Sequence changes in a minibinder against the NrdR ATP-cone domain

The target is the ATP-cone domain of the Streptomyces coelicolor transcriptional repressor NrdR: LMVVKRSGVTEPFSRTKVINGVRKACQGRPVTEDALAQLGQRVEEAVRATGSAELTTHDVGLAILGPLQELDLVAYLRFASVYRAFDSLED

The starting binder has 73 residues: MSKARKKLIEAYQKAFEENEPSILAKWAEVPGFDLDHLHDDFYDGNDGIVNHFISVTADFIESFLEQYKKENQ

Predicted structure:
């Protein structure tokens, strides 16, 4: 599974980079490293389940939104604002 | 998701969209800012840019939440 940058450069998918990015959005929030690790695992499982060989950094961010909303509302708002993406709210 | 939480997220999204030009202007103060590379910067962990984005956004969220609490007490 490869992540494609806007430049066209690719690299292998990194759960560590996902966790690191989410950790920054969680700065000052009551979120444990265990919770971040679990979120990183959930995101990796979801993106690999698509069966795609490649995804964009935008696609990675979209996969983070749902798990992050469940983890911490404030961190979600920070991430969604920075990523400029708000999912439709569903019941 | 509770109705209260859904209402909060929807109000925040509206407030963010109304203020997005001002927020983007503050984001653009960091050297190397490029909105088209934002998702790459976040994934790659460009700490100078990413930390600045988070800080500006956190300030906005804090202001929003304070106002929201006053209006919904």
């Amino acid at each position: 599974l490869m992540v494609v940058k806007r430049s066209g450069v690719t690299e292998p998918f990194s759960r560590t980079k996902v966790i690191n990015g989410v950790r920054k959005a969680c700065q000052g929030r009551p979120v444990t490293e265990d919770a971040l690790a679990q979120l990183g695992q959930r995101v990796e499982e979801a993106v690999r389940a698509t069966g795609s060989a490649e995804l964009t950094t935008h696609d990675v961010g979209l996969a983070i939104l749902g798990p992050l909303q469940e983890l911490d509302l404030v961190a979600y708002l920070r991430f969604a604002s920075v990523y400029r993406a708000f999912d439709s709210l569903e019941d | 998701m509770s109705k209260a939480r859904k209402k909060l997220i929807e109000a925040y999204q509206k407030a963010f969209e109304e203020n997005e030009p001002s927020i983007l202007a503050k984001w653009a103060e960091v050297p190397g800012f490029d909105l088209d590379h934002l998702h790459d910067d976040f994934y790659d962990g460009n700490d100078g840019i990413v930390n600045h984005f988070i800080s500006v956004t956190a300030d906005f969220i804090e202001s929003f939440l304070e106002q929201y609490k006053k209006e919904n007490q």

Three binder helices cover the site. Helix 1 lies along target L73, Y76, L77 and F86. Helix 2 reaches from target V82 and Y83 to the basic K5, R6 and K17, and helix 3 crosses target K24, A25 and R78. All structures and binding outcomes here are computed predictions, not measurements. Each mutant is compared with its parent, the best design so far, and replaces it only if predicted affinity rises.

1. Q13M replaces a helix 1 glutamine that rests against target F86. Predicted affinity is essentially unchanged. Methionine keeps that contact and reaches target L89, but the added nonpolar contact appears to bring no net benefit.

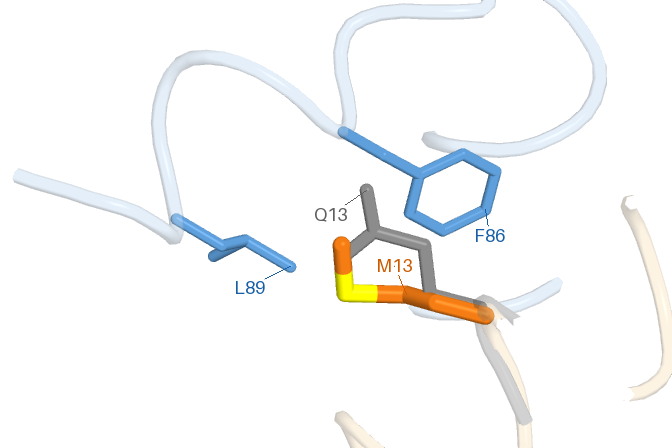
Q13M beside target F86 and L89, with the old side chain gray, the new one orange and target residues blue. Throughout, dashed lines are the polar contacts of just the one model drawn; the text counts only contacts that most of the models share.

2. Q13E/F42L/G45W changes the same glutamine, a helix 2 phenylalanine touching target G21, F79 and V82, and a loop glycine grazing target K24. Predicted affinity falls. Binder E13 sits near target E90, leucine contacts target V82 and Y83, and tryptophan spreads over target N20, G21, K24 and F79. Charge repulsion or the loss of a flexible glycine could be responsible.

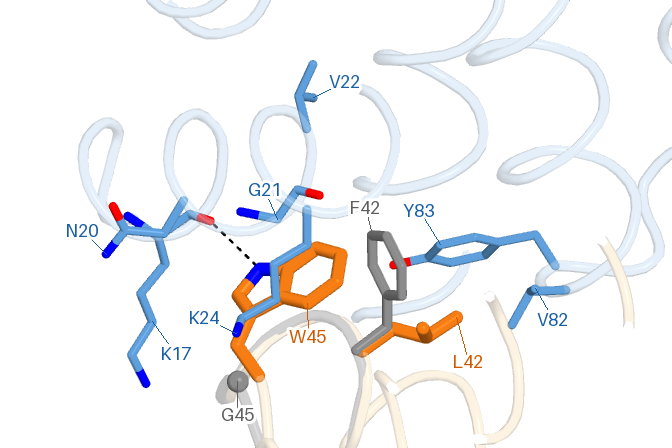
F42L and G45W with target K17, N20, G21, K24, V82 and Y83.

3. E10K/I54M alters a helix 1 glutamate with no lasting target contact and a helix 3 isoleucine against target A25 and R78. Predicted affinity rises, and this mutant becomes the parent. Lysine reaches target L89, while methionine keeps the isoleucine's partners and adds target V82. Either long, flexible side chain may improve the packing.

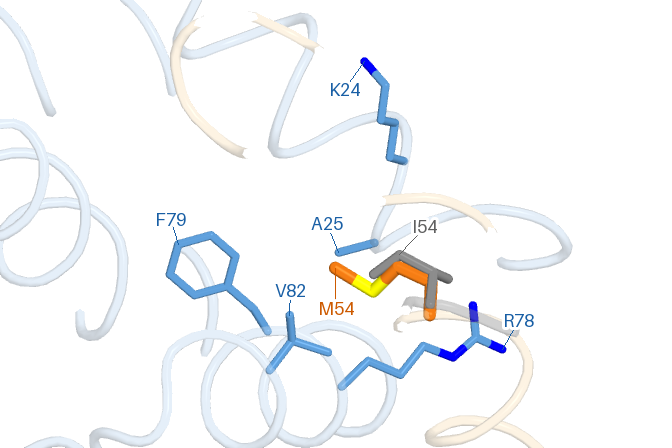
I54M among target K24, A25, R78, F79 and V82.

4. T57L/L65Y enlarges two helix 3 residues, a threonine touching target V82 and a leucine at the edge of target V74. The mutant has lower predicted affinity. Binder L57 meets target R78 and S81, and the tyrosine covers target V74 and L77. Binder W27, however, loses target S81 and V82, so the added bulk may disturb neighboring packing.

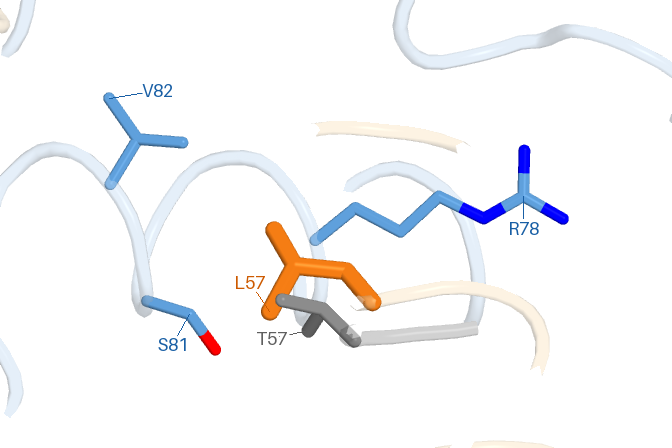
T57L with target R78, S81 and V82.

5. I9M/F42I changes a helix 1 isoleucine lying on target Q69, L73, Y76 and L89, and the phenylalanine that in this parent touches target G21, F79 and Y83. Predicted affinity holds steady. Methionine keeps all but target Q69, and binder I42 settles on target V82 and Y83. Both positions seem to tolerate another hydrophobic shape.

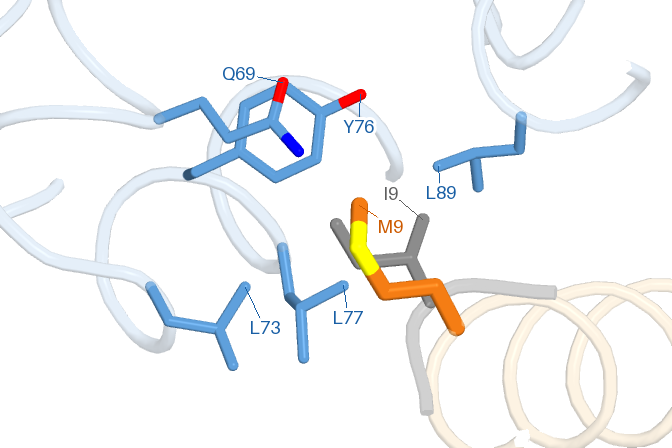
I9M among target Q69, L73, Y76, L77 and L89.

6. F42I/T57I/I61V combines the same phenylalanine replacement with changes to binder T57, on target V82, and binder I61, on target L77 and R78. Predicted affinity is about the same. Binder I42 again meets target V82 and Y83, binder I57 takes up target R78 and S81, and valine retains the partners of position 61. A shorter side chain apparently suffices there.

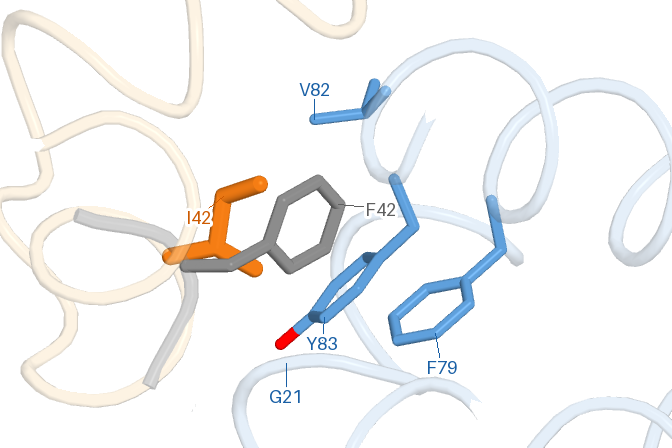
F42I with target G21, F79, V82 and Y83.

7. W27M/N51D replaces a helix 1 tryptophan spanning target S81, V82 and R84, and a helix 3 asparagine skirting target K24 and Q27. There is no clear change in predicted affinity. Methionine makes no stable target contact, whereas aspartate forms a salt bridge with target K24. The charge pair may offset the lost packing.

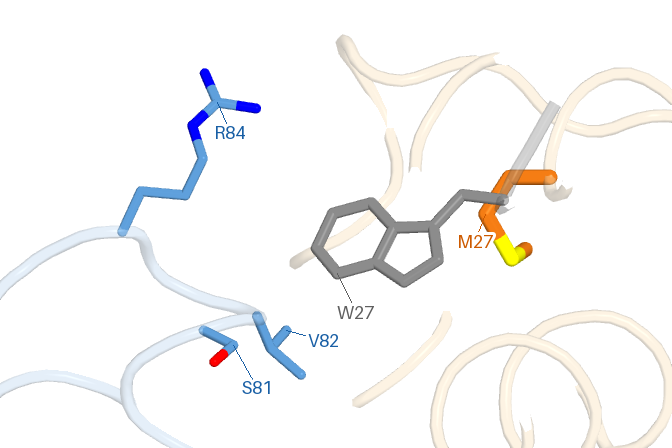
W27M with target S81, V82 and R84.

8. W27F/T57I changes that tryptophan and the binder threonine that shares target V82 with it. Predicted affinity is lower. Phenylalanine fails to engage the target, and isoleucine moves to target R78 and S81. Both positions thus leave target V82, a possible cost, although their effects cannot be separated here.

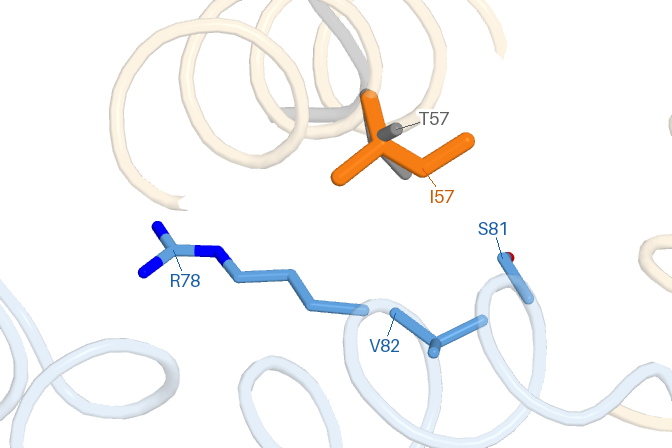
T57I with target R78, S81 and V82.

9. R5E/W27F/N51D alters a helix 1 arginine that touches target L73 and hydrogen-bonds to the backbone of target Q69, along with the tryptophan over target V82 and the asparagine near target K24. Predicted affinity falls. Aspartate again pairs with target K24, but phenylalanine is disengaged and glutamate only brushes the arginine's partners. Glutamate cannot donate the hydrogen bond, which plausibly contributes.

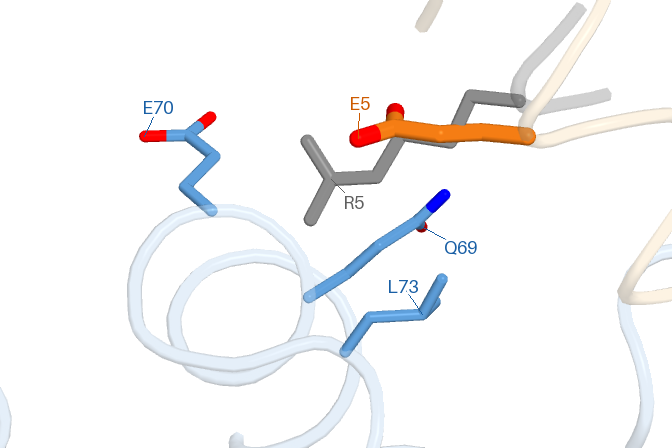
R5E with target Q69, E70 and L73.

10. K10I/Y43W/M54W changes the lysine on target L89, the methionine on target A25, R78 and V82, and a helix 2 tyrosine. That tyrosine nestles among target V3, K5, E11, K17, T57 and V60 and hydrogen-bonds to the backbone of target S14. Predicted affinity is lower than the parent's. Isoleucine loses target L89, and binder W43 trades the backbone bond for one to target E11. Both tryptophans touch more residues than their predecessors, so broader contact need not mean a better fit.

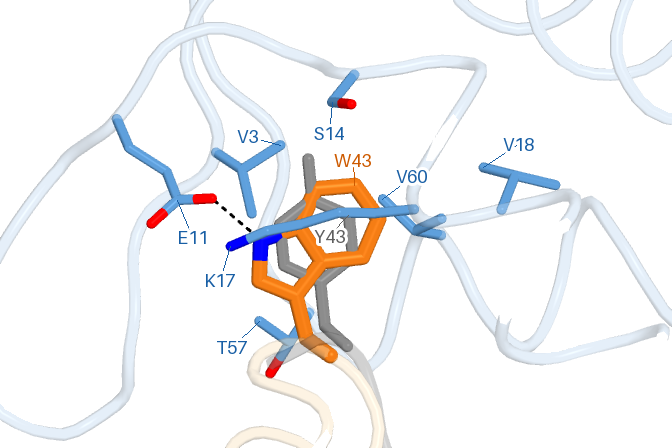
Y43W among target V3, E11, S14, K17, V18, T57 and V60.

11. R5E/W27M replaces the arginine bonded to target Q69 and the tryptophan across target S81, V82 and R84. Predicted affinity falls slightly. Neither new side chain holds a target contact, suggesting that the original pair makes a modest net contribution.

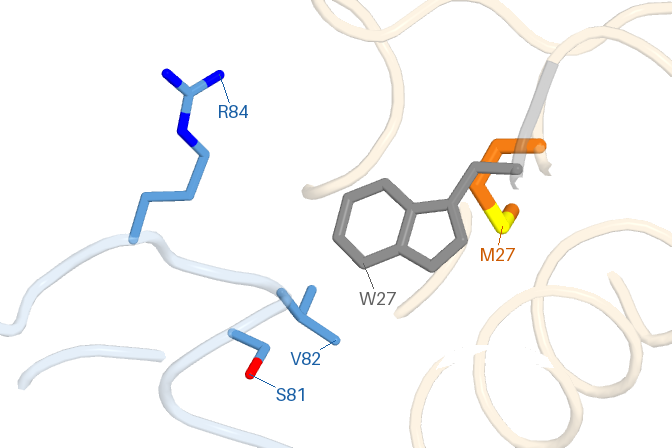
W27M shown with target S81, V82 and R84.

12. D36A/F42I/I61V changes a helix 2 aspartate joined to target R6 by a salt bridge and a backbone hydrogen bond, the phenylalanine on target G21, F79 and Y83, and the isoleucine on target L77 and R78. Predicted affinity is higher, and all three mutations pass into the parent. Alanine still touches target R6, binder I42 meets target V82 and Y83, and valine preserves its position's contacts. Binder H37 now reaches target R6, and binder D40 gains a backbone hydrogen bond to target T57. Helix-favoring alanine may help helix 2 settle despite the lost salt bridge, but its effect is not isolated.

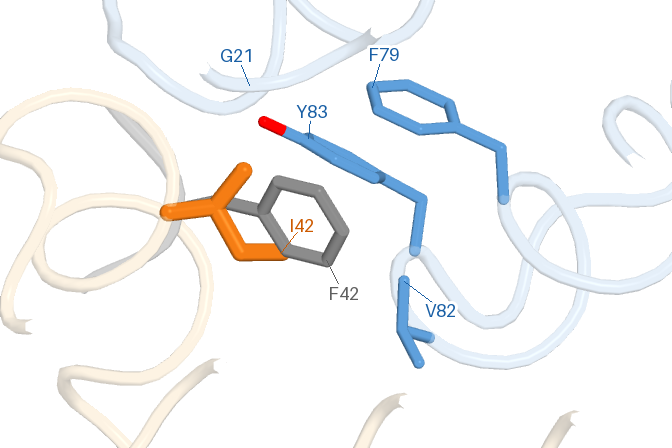
F42I shown with target G21, F79, V82 and Y83.

13. T57I alone replaces the binder threonine, which now touches target R78 and V82. Predicted affinity stays level. Isoleucine contacts target R78 and S81, apparently an even exchange.

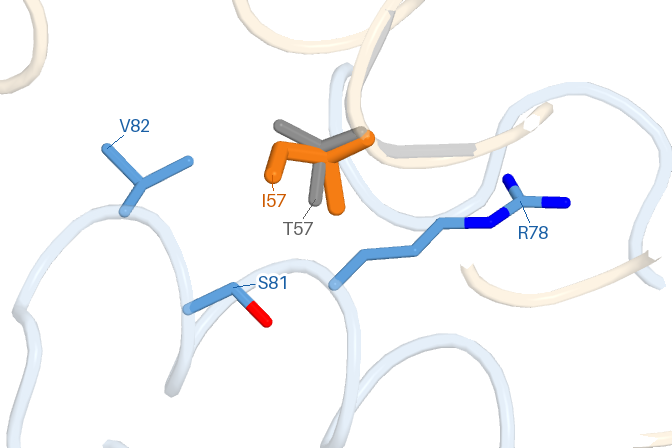
T57I beside target R78, S81 and V82.

14. M54I restores the starting residue where methionine lies against target A25 and V82. Predicted affinity falls. Isoleucine touches target K24 and A25 but misses V82. This single mutation shows that methionine is favored here, probably because its longer, unbranched chain fits across the gap.

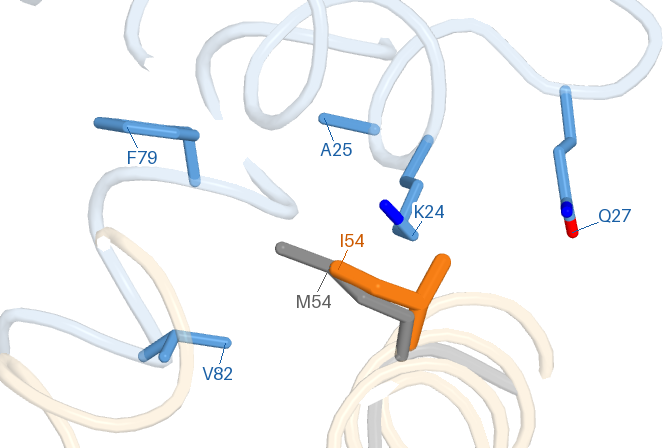
M54I among target K24, A25, Q27, F79 and V82.

15. L24E places an acid in helix 1, where leucine makes only glancing contact with target R84. Predicted affinity hardly moves. Glutamate forms a salt bridge with that arginine, but the cost of shedding water from the charges may cancel the gain.

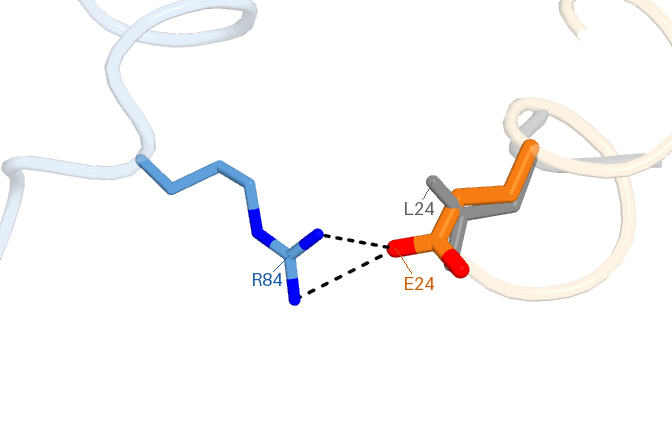
L24E beside target R84.

16. F53V shrinks a helix 3 phenylalanine that touches target V82. Predicted affinity rises sharply, and the mutation is kept. Valine touches the same residue, so the local contacts do not explain the gain. Elsewhere, binder H39 gains hydrogen bonds to target H58 and the backbone of target V82, and binder F16 reaches target R84. Removing bulk may let the neighboring helices seat better.

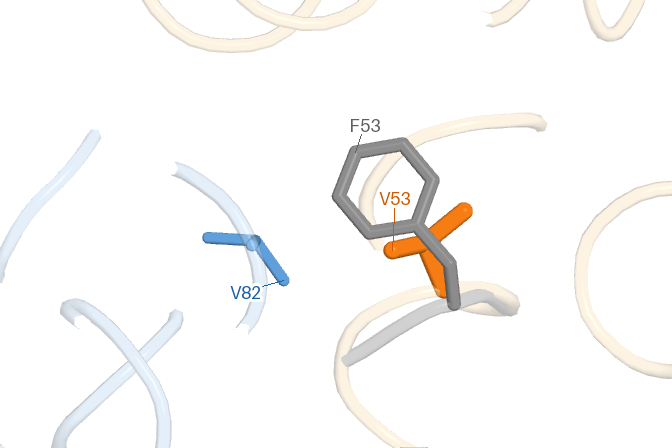
F53V beside target V82.

The best design carries E10K/D36A/F42I/F53V/I54M/I61V, with a confidently modeled interface and far higher predicted affinity than the start: MSKARKKLIKAYQKAFEENEPSILAKWAEVPGFDLAHLHDDIYDGNDGIVNHVMSVTADFVESFLEQYKKENQ

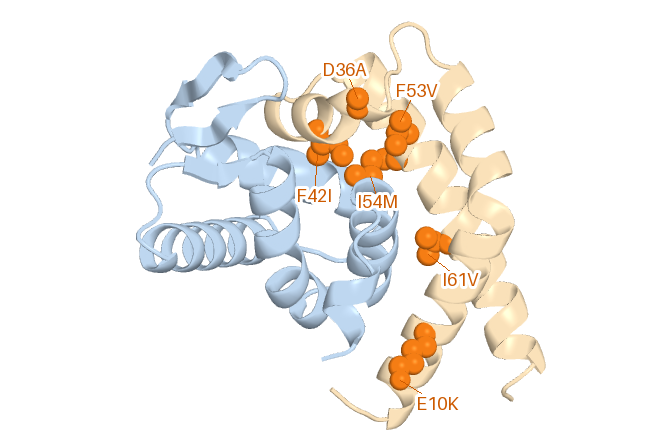
The final complex, with the target pale blue, the binder pale orange and side chains that differ from the start as orange spheres.

Against this target, the predictions favor moderately sized hydrophobic side chains around target V82. The evidence is clearest for binder V53 and M54, while binder K10, A36, I42 and V61 are supported only in combinations. The modeled interface also rests on binder I9, Y12 and F16 along the nonpolar patch formed by target L73, Y76, L77 and F86, and on hydrogen bonds from binder R5, H39, D40 and Y43. Binder acids E20, D44 and D47 pair with target R84, K5 and K17, and K24, respectively, although these acids are never varied.

The predictions favor keeping binder R5, W27 and Y43, and avoiding acids at binder positions 5 and 13 and large aromatics at 45, 54 and 65, with the caution that this evidence comes from combined mutations. Extra salt bridges or extra bulk do not reliably raise predicted affinity. How well the three helices fit the site together appears to matter more.